# An antibody Fv against methylmalonyl-CoA mutase

A phenylalanine sits on a helix of methylmalonyl-CoA mutase, in a site otherwise rich in acidic side chains and alanines. Here an antibody Fv facing that site is altered one mutation at a time. All structures and binding effects described are predicted by computation, not measured at the bench.

Target sequence: MSEDSTRNVRCLVAKVGLDGHDRGAHVITRAFRDAGFEVIYSGLHKAPDEIVQAAVQEDVDVLGISILSGAHNTLVPKIIEGLAEYDAAEDTLVIVGGIIPDEDRADLEAAGVDAIFGPGTPMADTISFIESNAPHRD

Starting Fv: VH: QVQLVQSGAEVKKPGASVKVSCKASGYNFKFNYMHWVRQAPGQGLEWMGYIYPLDGLTEYNQKFKDRVTMTRDTSTSTVYMELSSLRSEDTAVYYCARYGIRRRSLDYWGQGTLVTVSS VL: DVVMTQSPLSLPVTLGQPASISCRSSQSLLLFERINLLHWFQQRPGQSPRRLIYKASNRDSGVPDRFSGSGSGTDFTLKISRVEAEDVGVYYCSQSRKLPYTFGGGTKVEIK

Computed backbone of the complex, before any changes:
Amino acid sequence: MSEDSTRNVRCLVAKVGLDGHDRGAHVITRAFRDAGFEVIYSGLHKAPDEIVQAAVQEDVDVLGISILSGAHNTLVPKIIEGLAEYDAAEDTLVIVGGIIPDEDRADLEAAGVDAIFGPGTPMADTISFIESNAPHRD
Amino acid sequence: QVQLVQSGAEVKKPGASVKVSCKASGYNFKFNYMHWVRQAPGQGLEWMGYIYPLDGLTEYNQKFKDRVTMTRDTSTSTVYMELSSLRSEDTAVYYCARYGIRRRSLDYWGQGTLVTVSS
Amino acid sequence: DVVMTQSPLSLPVTLGQPASISCRSSQSLLLFERINLLHWFQQRPGQSPRRLIYKASNRDSGVPDRFSGSGSGTDFTLKISRVEAEDVGVYYCSQSRKLPYTFGGGTKVEIK
């Protein structure tokens, strides 16, 4: 853990694909803000390239991807590949939240996901993970 | 500092089981996958599988799938690897090793546990 | 499974001379066509493996600068610019690109 505070950690909370459920993302956004992170919420129905553009333009430390649609095997790798095209993949901690089948988790991690949190994961654990693992800034 | 301390050496007969422990300290135990790698005497390294301590999810090398079980106890920051139906070729040093999230490789290793299977 | 092939298997070297170890994978280890998930480990006699190099070319903390890694995709090299007595041991390459994780067969470095 860096001596520098993670309280200036900048997060993008993203809903990807055709997922119309916004309520969980707003709960996450509020909890992260209460923990002291700067939080940007992408809004609903964003395509992978839109999420990548937001993450790159805002120079985020953390990208939290919320998925309920089951399209995670396609959309998440596209987002991470997009971050890499802008040389941002190694500078961005990528977290996926939602219902992810156990058999798909290894492939998502191999694609560059740093952590996968199921619906039962306490928010405090997610916040603690970010505090411990967010990239350092100079 | 990160430390992984394993249980002591064991001698087993063929057909028995062994359960090796690995106690972690110096980091947030729940967030790093813990891997198990074994090394038969005079041989190279062989990956056995991993466990994610946060939720207990495991992945096993297909070679061991029917004989290996990995578990964890978050209250003691300890992972366990149990290998059943032991054979003489299971004689090896068994290592736990932590997976580094950002660097995507095994960064800290336990001291190893020698398991000897002899008839 | 990704097969990792090291050469040589045994590398006797004179103190102060360079050493070079080759590792070849049966599949590309590139993530994002940019990041090589290939790592080098040192195992001194009687000890656990120790990471030397991660992601092909990055020295781990506390690793002397005489160690360097290079290569990309399927072909990788570990170099020791001037071998010292404490460098005796077995060196392994390892990949973390695909499960199951696999290791090269090892290269035993000895002082002749």
């Amino acid at each position: 853990m860096s001596e520098d505070s993670t309280r200036n950690v900048r997060c993008l909370v993203a809903k990807v694909g055709l997922d119309g459920h916004d309520r969980g993302a707003h709960v996450i956004t509020r909890a992260f803000r209460d923990a002291g992170f700067e939080v940007i919420y992408s809004g609903l129905h964003k395509a992978p390239d839109e999420i990548v553009q937001a993450a790159v333009q805002e120079d985020v430390d953390v990208l939290g991807i919320s998925i309920l649609s089951g399209a995670h095997n396609t959309l998440v790798p596209k987002i991470i590949e997009g971050l890499a095209e802008y040389d941002a993949a190694e500078d961005t901690l990528v977290i996926v939240g939602g219902i992810i089948p156990d058999e798909d988790r290894a492939d998502l991690e191999a694609a560059g996901v740093d952590a996968i949190f199921g619906p039962g994961t306490p928010m405090a654990d997610t916040i603690s993970f970010i505090e411990s693992n967010a990239p350092h800034r100079d | 500092q990160v430390q992984l301390v394993q249980s002591g050496a064991e001698v087993k007969k063929p057909g028995a089981s062994v359960k090796v422990s690995c106690k972690a300290s110096g980091y947030n135990f729940k967030f790093n996958y813990m891997h198990w790698v074994r090394q038969a005497p005079g041989q190279g390294l062989e990956w056995m599988g991993y466990i994610y301590p946060l939720d207990g999810l495991t992945e096993y090398n297909q070679k061991f799938k029917d004989r290996v079980t990995m578990t964890r106890d978050t209250s003691t920051s300890t992972v366990y690897m149990e290998l059943s139906s032991l054979r003489s070729e299971d004689t090896a040093v068994y290592y736990c090793a932590r997976y580094g999230i950002r660097r995507r490789s095994l960064d800290y290793w336990g001291q190893g546990t020698l398991v000897t299977v002899s008839s | 499974d990704v097969v990792m092939t090291q050469s040589p298997l045994s590398l006797p070297v004179t103190l102060g001379q360079p050493a070079s170890i080759s590792c070849r994978s049966s599949q590309s280890l590139l993530l994002f066509e940019r990041i090589n998930l290939l790592h080098w480990f040192q195992q001194r006699p009687g000890q656990s493996p120790r990471r030397l190099i991660y992601k092909a070319s990055n020295r781990d903390s506390g690793v002397p600068d005489r160690f360097s890694g290079s290569g990309s995709g399927t072909d990788f090299t570990l170099k020791i610019s001037r071998v010292e007595a404490e460098d005796v041991g077995v060196y392994y390459c390892s990949q973390s690109r695909k499960l199951p994780y696999t290791f090269g067969g090892g290269t035993k470095v000895e002082i002749k």

Numbering is sequential along each chain. Fv residues are labelled heavy or light, and the residues they contact belong to the target. Each mutant is compared with the parent sequence, the best design up to that point.

## 1. Light F32W

Light Phe32, in CDR-L1, rests against the target's Ile80, Glu81, Ala84, Ala89 and Ala111. If F32W were made, binding would probably improve. Tryptophan trades Glu81 for Gly112 and hydrogen-bonds to the Ala111 backbone, while heavy Arg104 loses a backbone bond to Glu109. The indole plausibly suits this patch by combining a broad nonpolar face with a hydrogen-bond donor. This mutant becomes the parent sequence.

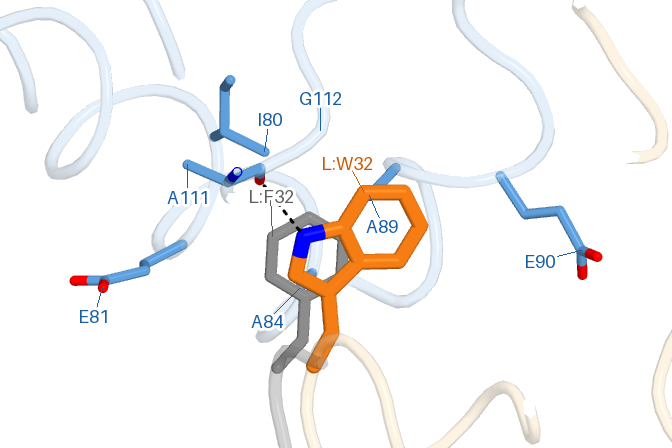
Light F32W, with the old side chain gray, the new one orange and target residues, including Ile80, Ala84 and Ala111, blue. These views use one predicted model apiece and draw its polar contacts as dashes; the description keeps to bonds found in a majority of the models.

## 2. Light L31F

Neighboring light Leu31 contacts Ala111. When L31F is introduced, predicted binding declines sharply. Phenylalanine spreads over Ala110, Ala111 and Gly112, and heavy Arg104 regains its bond to Glu109. These gains do not explain the decline, though a rigid ring may fit poorly here.

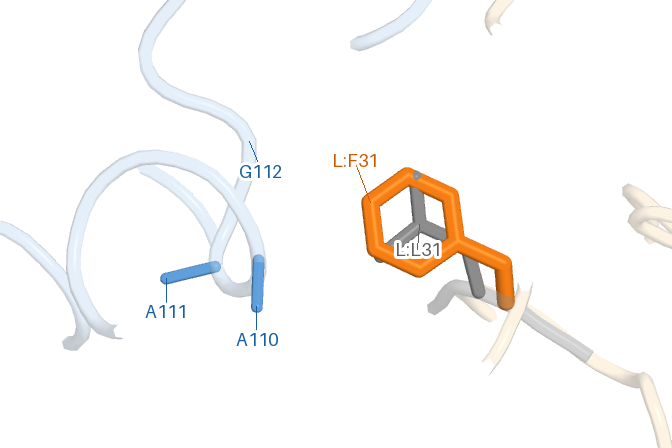
Light L31F beside target Ala110, Ala111 and Gly112.

## 3. Heavy K30P

Heavy Lys30, in CDR-H1, forms a salt bridge with Asp125. K30P produces weaker predicted binding. Proline makes no lasting contact, so the missing charge pair is the likely cost.

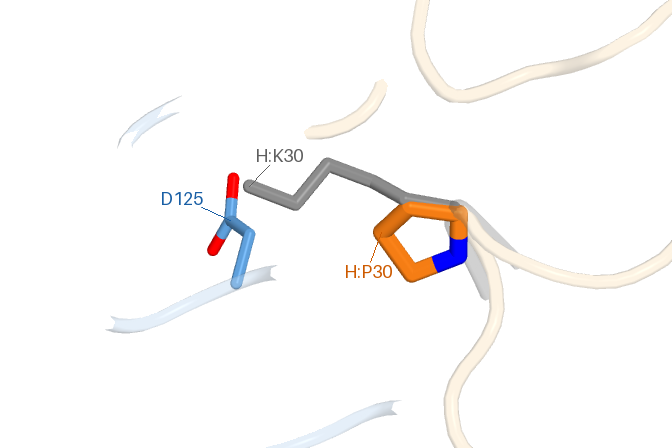
Heavy K30P near target Asp125.

## 4. Heavy Y50F

Heavy Tyr50, in CDR-H2, only grazes Ala106 and Glu109. Computed binding strength for Y50F is lower than for the parent sequence. Phenylalanine holds no stable contact, suggesting that the hydroxyl is useful near the glutamate.

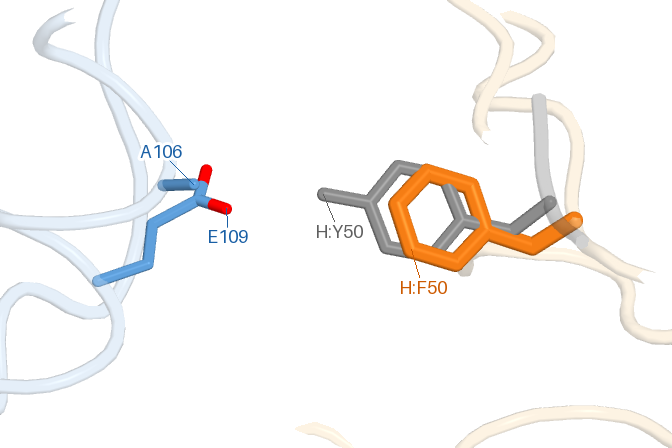
Heavy Y50F near target Ala106 and Glu109.

## 5. Light L31V

Light Leu31 lies against Ala111. The L31V mutant is predicted to be a worse binder than the parent sequence. Valine merely brushes Ala110, although light Trp32 gains packing with Ala111 and heavy Arg104 bonds to the Glu109 backbone. Together with the phenylalanine mutant, this suggests that leucine's particular shape matters.

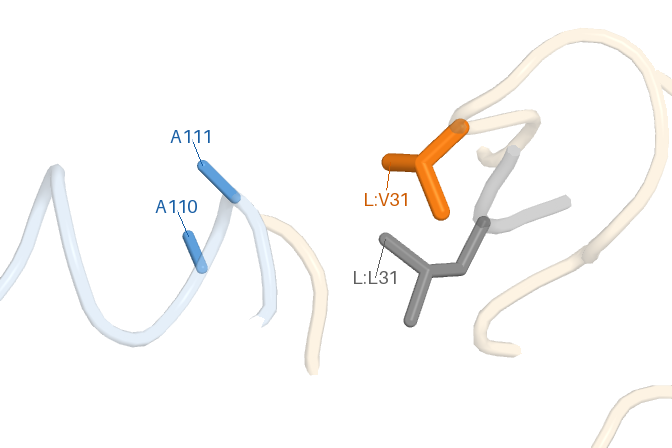
Light L31V beside target Ala110 and Ala111.

## 6. Light K55R

Light Lys55, in CDR-L2, pairs with Glu90. The K55R mutant shows poorer modelled binding. Arginine keeps the salt bridge, so the contacts leave the difference unexplained.

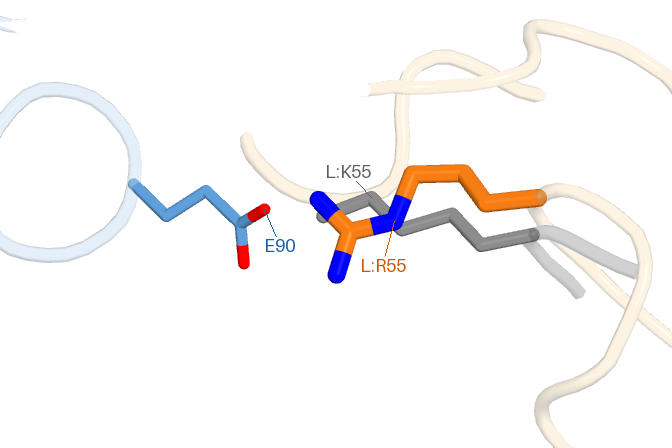
Light K55R with target Glu90.

## 7. Heavy L57I

Heavy Leu57, in CDR-H2, leans on Asp102 and Arg105. If L57I were made, binding would probably be about the same. Isoleucine touches both residues, and the position appears to tolerate the shifted branch. The parent sequence keeps leucine.

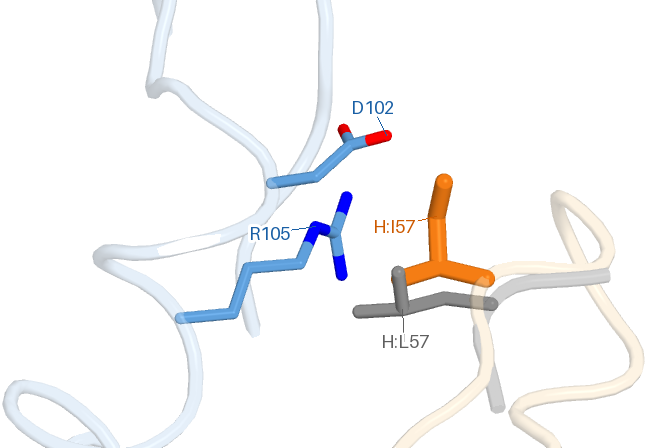
Heavy L57I against target Asp102 and Arg105.

## 8. Heavy Y33E

Heavy Tyr33, in CDR-H1, both rests against and hydrogen-bonds to Glu109. When Y33E is introduced, predicted binding falls steeply. The mutation removes both interactions and brings two negative charges together, a likely repulsion. A new bond from heavy Tyr50 to Glu109 does not compensate.

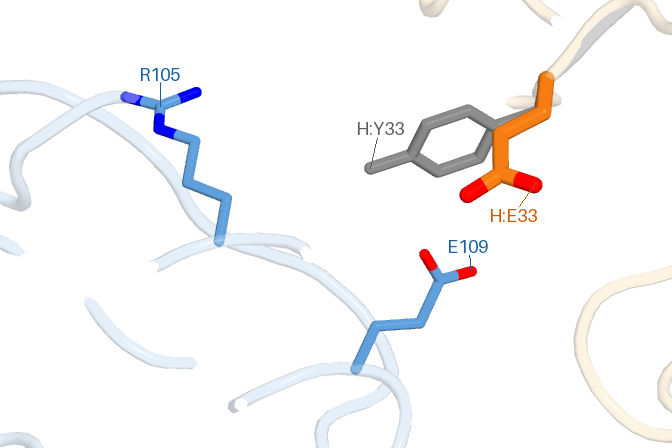
Heavy Y33E near target Arg105 and Glu109.

## 9. Heavy F31Y

Heavy Phe31, in CDR-H1, covers Asp125, Ser128 and Phe129, the site's helical phenylalanine. F31Y produces much weaker predicted binding. Tyrosine gains a hydrogen bond to Asp125 but loses Ser128. Its extra length or polarity may be hard to accommodate against this helix.

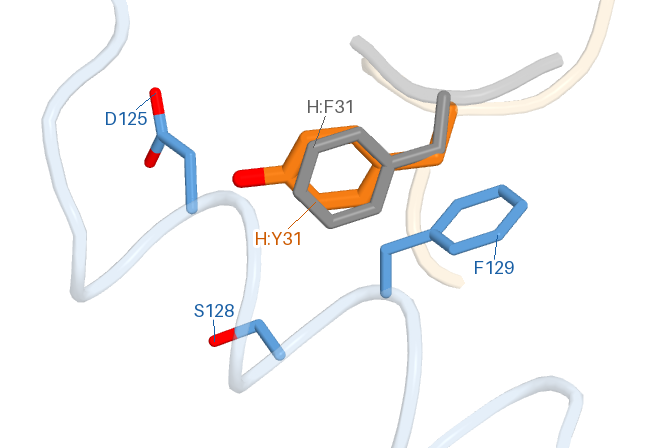
Heavy F31Y against target Asp125, Ser128 and Phe129.

## 10. Light W32L

Light Trp32 spans Ile80, Ala84, Ala89 and Gly112 and bonds to the Ala111 backbone. Predicted binding strength for W32L is below that of the parent sequence. Leucine reaches only Ile80, Glu81 and Ala84. Heavy Arg104 adds backbone bonds to Glu109 and Val113, but these apparently cannot replace the indole's coverage and hydrogen bond.

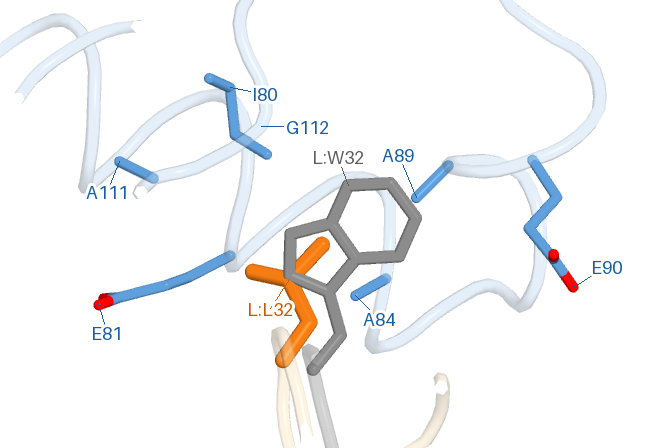
Light W32L among target residues including Ile80, Ala84, Ala89 and Ala111.

## 11. Heavy R104S

Heavy Arg104, in CDR-H3, lies against Gly112, bonds to its backbone and forms a salt bridge with Asp114. The R104S mutant looks like a worse binder in the model. Serine scarcely reaches Ala110, and the Fv shifts on the target. Some new contacts form, but heavy Asp55 loses Arg105, heavy Ile101 loses Phe129 and heavy Arg102 loses its bond to Glu90. Arg104 therefore seems to help fix the Fv's orientation.

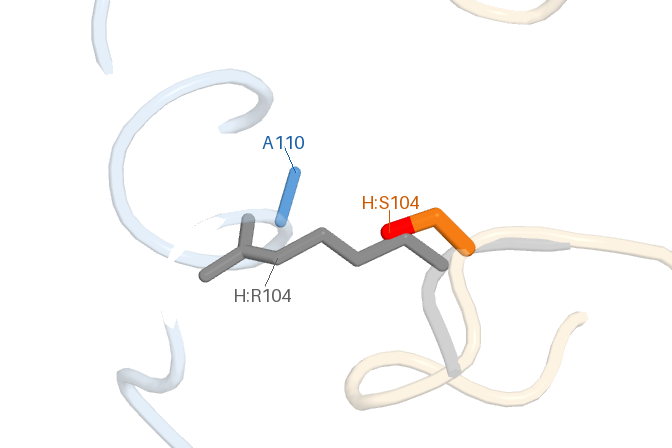
Heavy R104S near target Ala110, with the old Fv laid onto the new pose.

## 12. Heavy F31L

Heavy Phe31 sits over Asp125, Ser128 and Phe129. The F31L mutant shows better predicted binding. Leucine keeps all three contacts, while heavy Arg102 gains Asn133 and loses Leu93 and its Asp114 salt bridge. The contacts offer no clear reason, but the order of leucine, phenylalanine, then tyrosine suggests a preference for a compact nonpolar group. This mutant becomes the parent sequence.

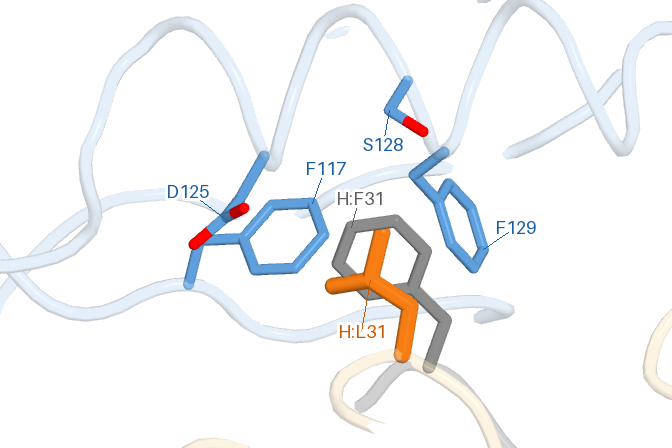
Heavy F31L with target Phe117, Asp125, Ser128 and Phe129.

## 13. Light L31V

In this parent sequence, light Leu31 only skims Ala110 and Ala111. If L31V were made here, binding would probably be severely compromised. Valine has no lasting contact, and light Trp32 comes away from Ile80, Ala84 and Ala89, although heavy Arg102 and Arg104 gain contacts. Leucine may help position the neighboring tryptophan in this background.

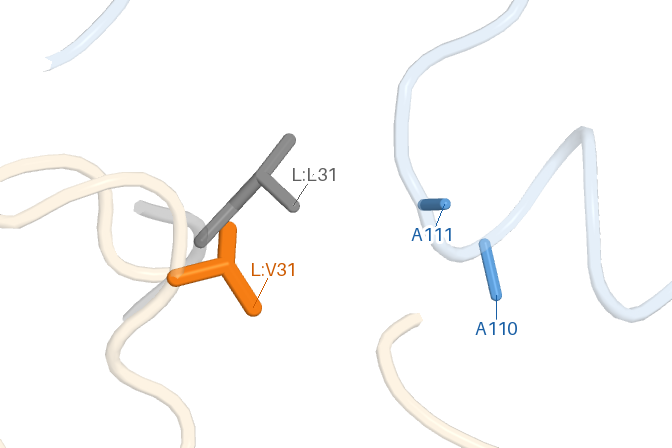
Light L31V near target Ala110 and Ala111.

## 14. Light W32F

Light Trp32 now touches Glu90 as well as Ile80, Ala84, Ala89 and Gly112, and still bonds to Ala111. When W32F restores the original residue, predicted binding declines. Phenylalanine contacts just Ile80, Ala84 and Ala111, and heavy Arg104 recovers its Glu109 bond. The indole's size and donor again appear to matter.

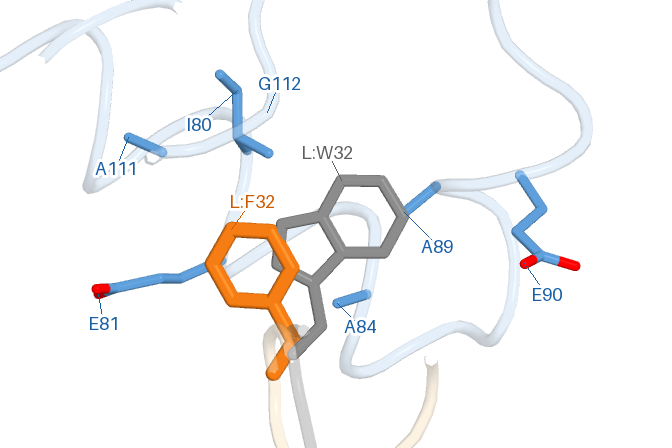
Light W32F among target residues including Ile80, Ala84 and Ala111.

## 15. Heavy L57Y

Heavy Leu57 rests on Asp102 and Arg105. L57Y produces tighter predicted binding. Tyrosine keeps both partners, and heavy Leu54 gains contact with Asp125. An aromatic face may suit the arginine's flat, charged end better than leucine or isoleucine does. This mutant becomes the parent sequence.

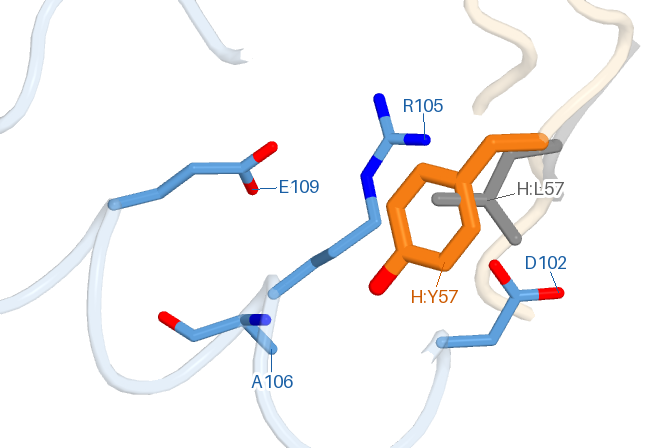
Heavy L57Y with target Asp102, Arg105, Ala106 and Glu109.

## 16. Light I35H

Light Ile35, in CDR-L1, lies against Glu90. Computed binding strength for I35H is lower than for the parent sequence. Histidine keeps the contact and adds a hydrogen bond, but light Arg34 loses its bond to the Ala84 backbone. The new bond may not repay the disturbance next door.

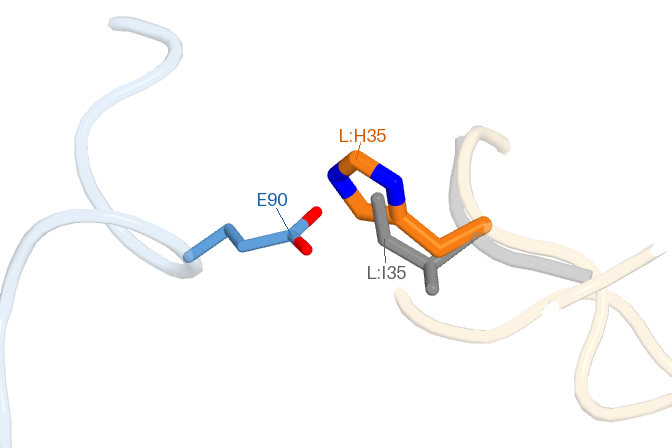
Light I35H against target Glu90.

## 17. Heavy R102P

Heavy Arg102, in CDR-H3, bonds to the Glu90 backbone, contacts Leu93 and Asn133, and again pairs with Asp114. The R102P mutant is predicted to be a far worse binder. Proline retains only a glancing contact with Asn133. Heavy Tyr33 loses packing with Glu109 and heavy Ile101 with Phe129, although heavy Arg104 gains backbone bonds. The lost arginine and proline's constraint on the loop may both contribute.

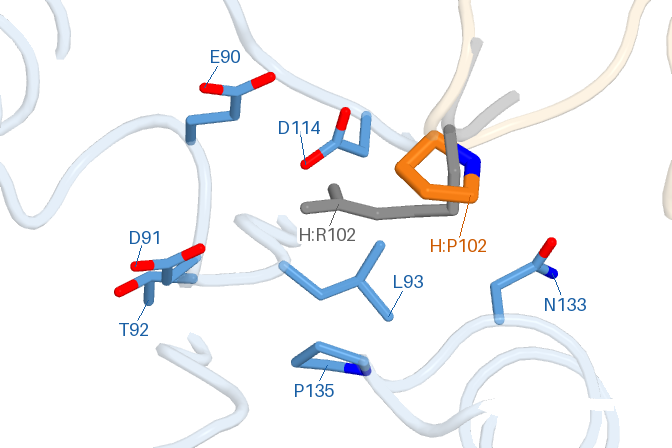
Heavy R102P among target residues including Glu90, Leu93, Asp114 and Asn133.

## What the target asks of a binder

The best design carries light F32W, heavy F31L and heavy L57Y. It is predicted to bind far better than the starting Fv, with a confidently modelled interface.

Final Fv: VH: QVQLVQSGAEVKKPGASVKVSCKASGYNFKLNYMHWVRQAPGQGLEWMGYIYPLDGYTEYNQKFKDRVTMTRDTSTSTVYMELSSLRSEDTAVYYCARYGIRRRSLDYWGQGTLVTVSS VL: DVVMTQSPLSLPVTLGQPASISCRSSQSLLLWERINLLHWFQQRPGQSPRRLIYKASNRDSGVPDRFSGSGSGTDFTLKISRVEAEDVGVYYCSQSRKLPYTFGGGTKVEIK

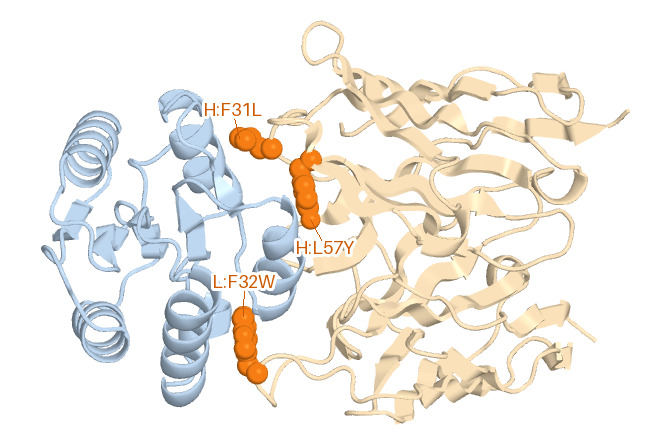
The final complex, with the target pale blue, the Fv pale orange and side chains that differ from the start as orange spheres.

The predictions favor a different side chain for each patch: tryptophan at light 32 over the target's Ile80 and nearby alanines, compact leucine at heavy 31 against Phe129, and tyrosine at heavy 57 against Arg105. Light 31 does best as leucine and light 35 as isoleucine.

Around the target's acids, they favor keeping heavy Lys30 at Asp125, light Lys55 at Glu90, heavy Arg102 and Arg104 at Asp114, and heavy Tyr33 and Tyr50 as hydrogen-bond donors to Glu109.

They disfavor a negative charge beside Glu109, proline or serine in place of the heavy chain's charge-pairing residues, and arginine at light 55. Nor is an added hydrogen bond enough in itself: tyrosine at heavy 31 and histidine at light 35 each make one, yet both weaken predicted binding.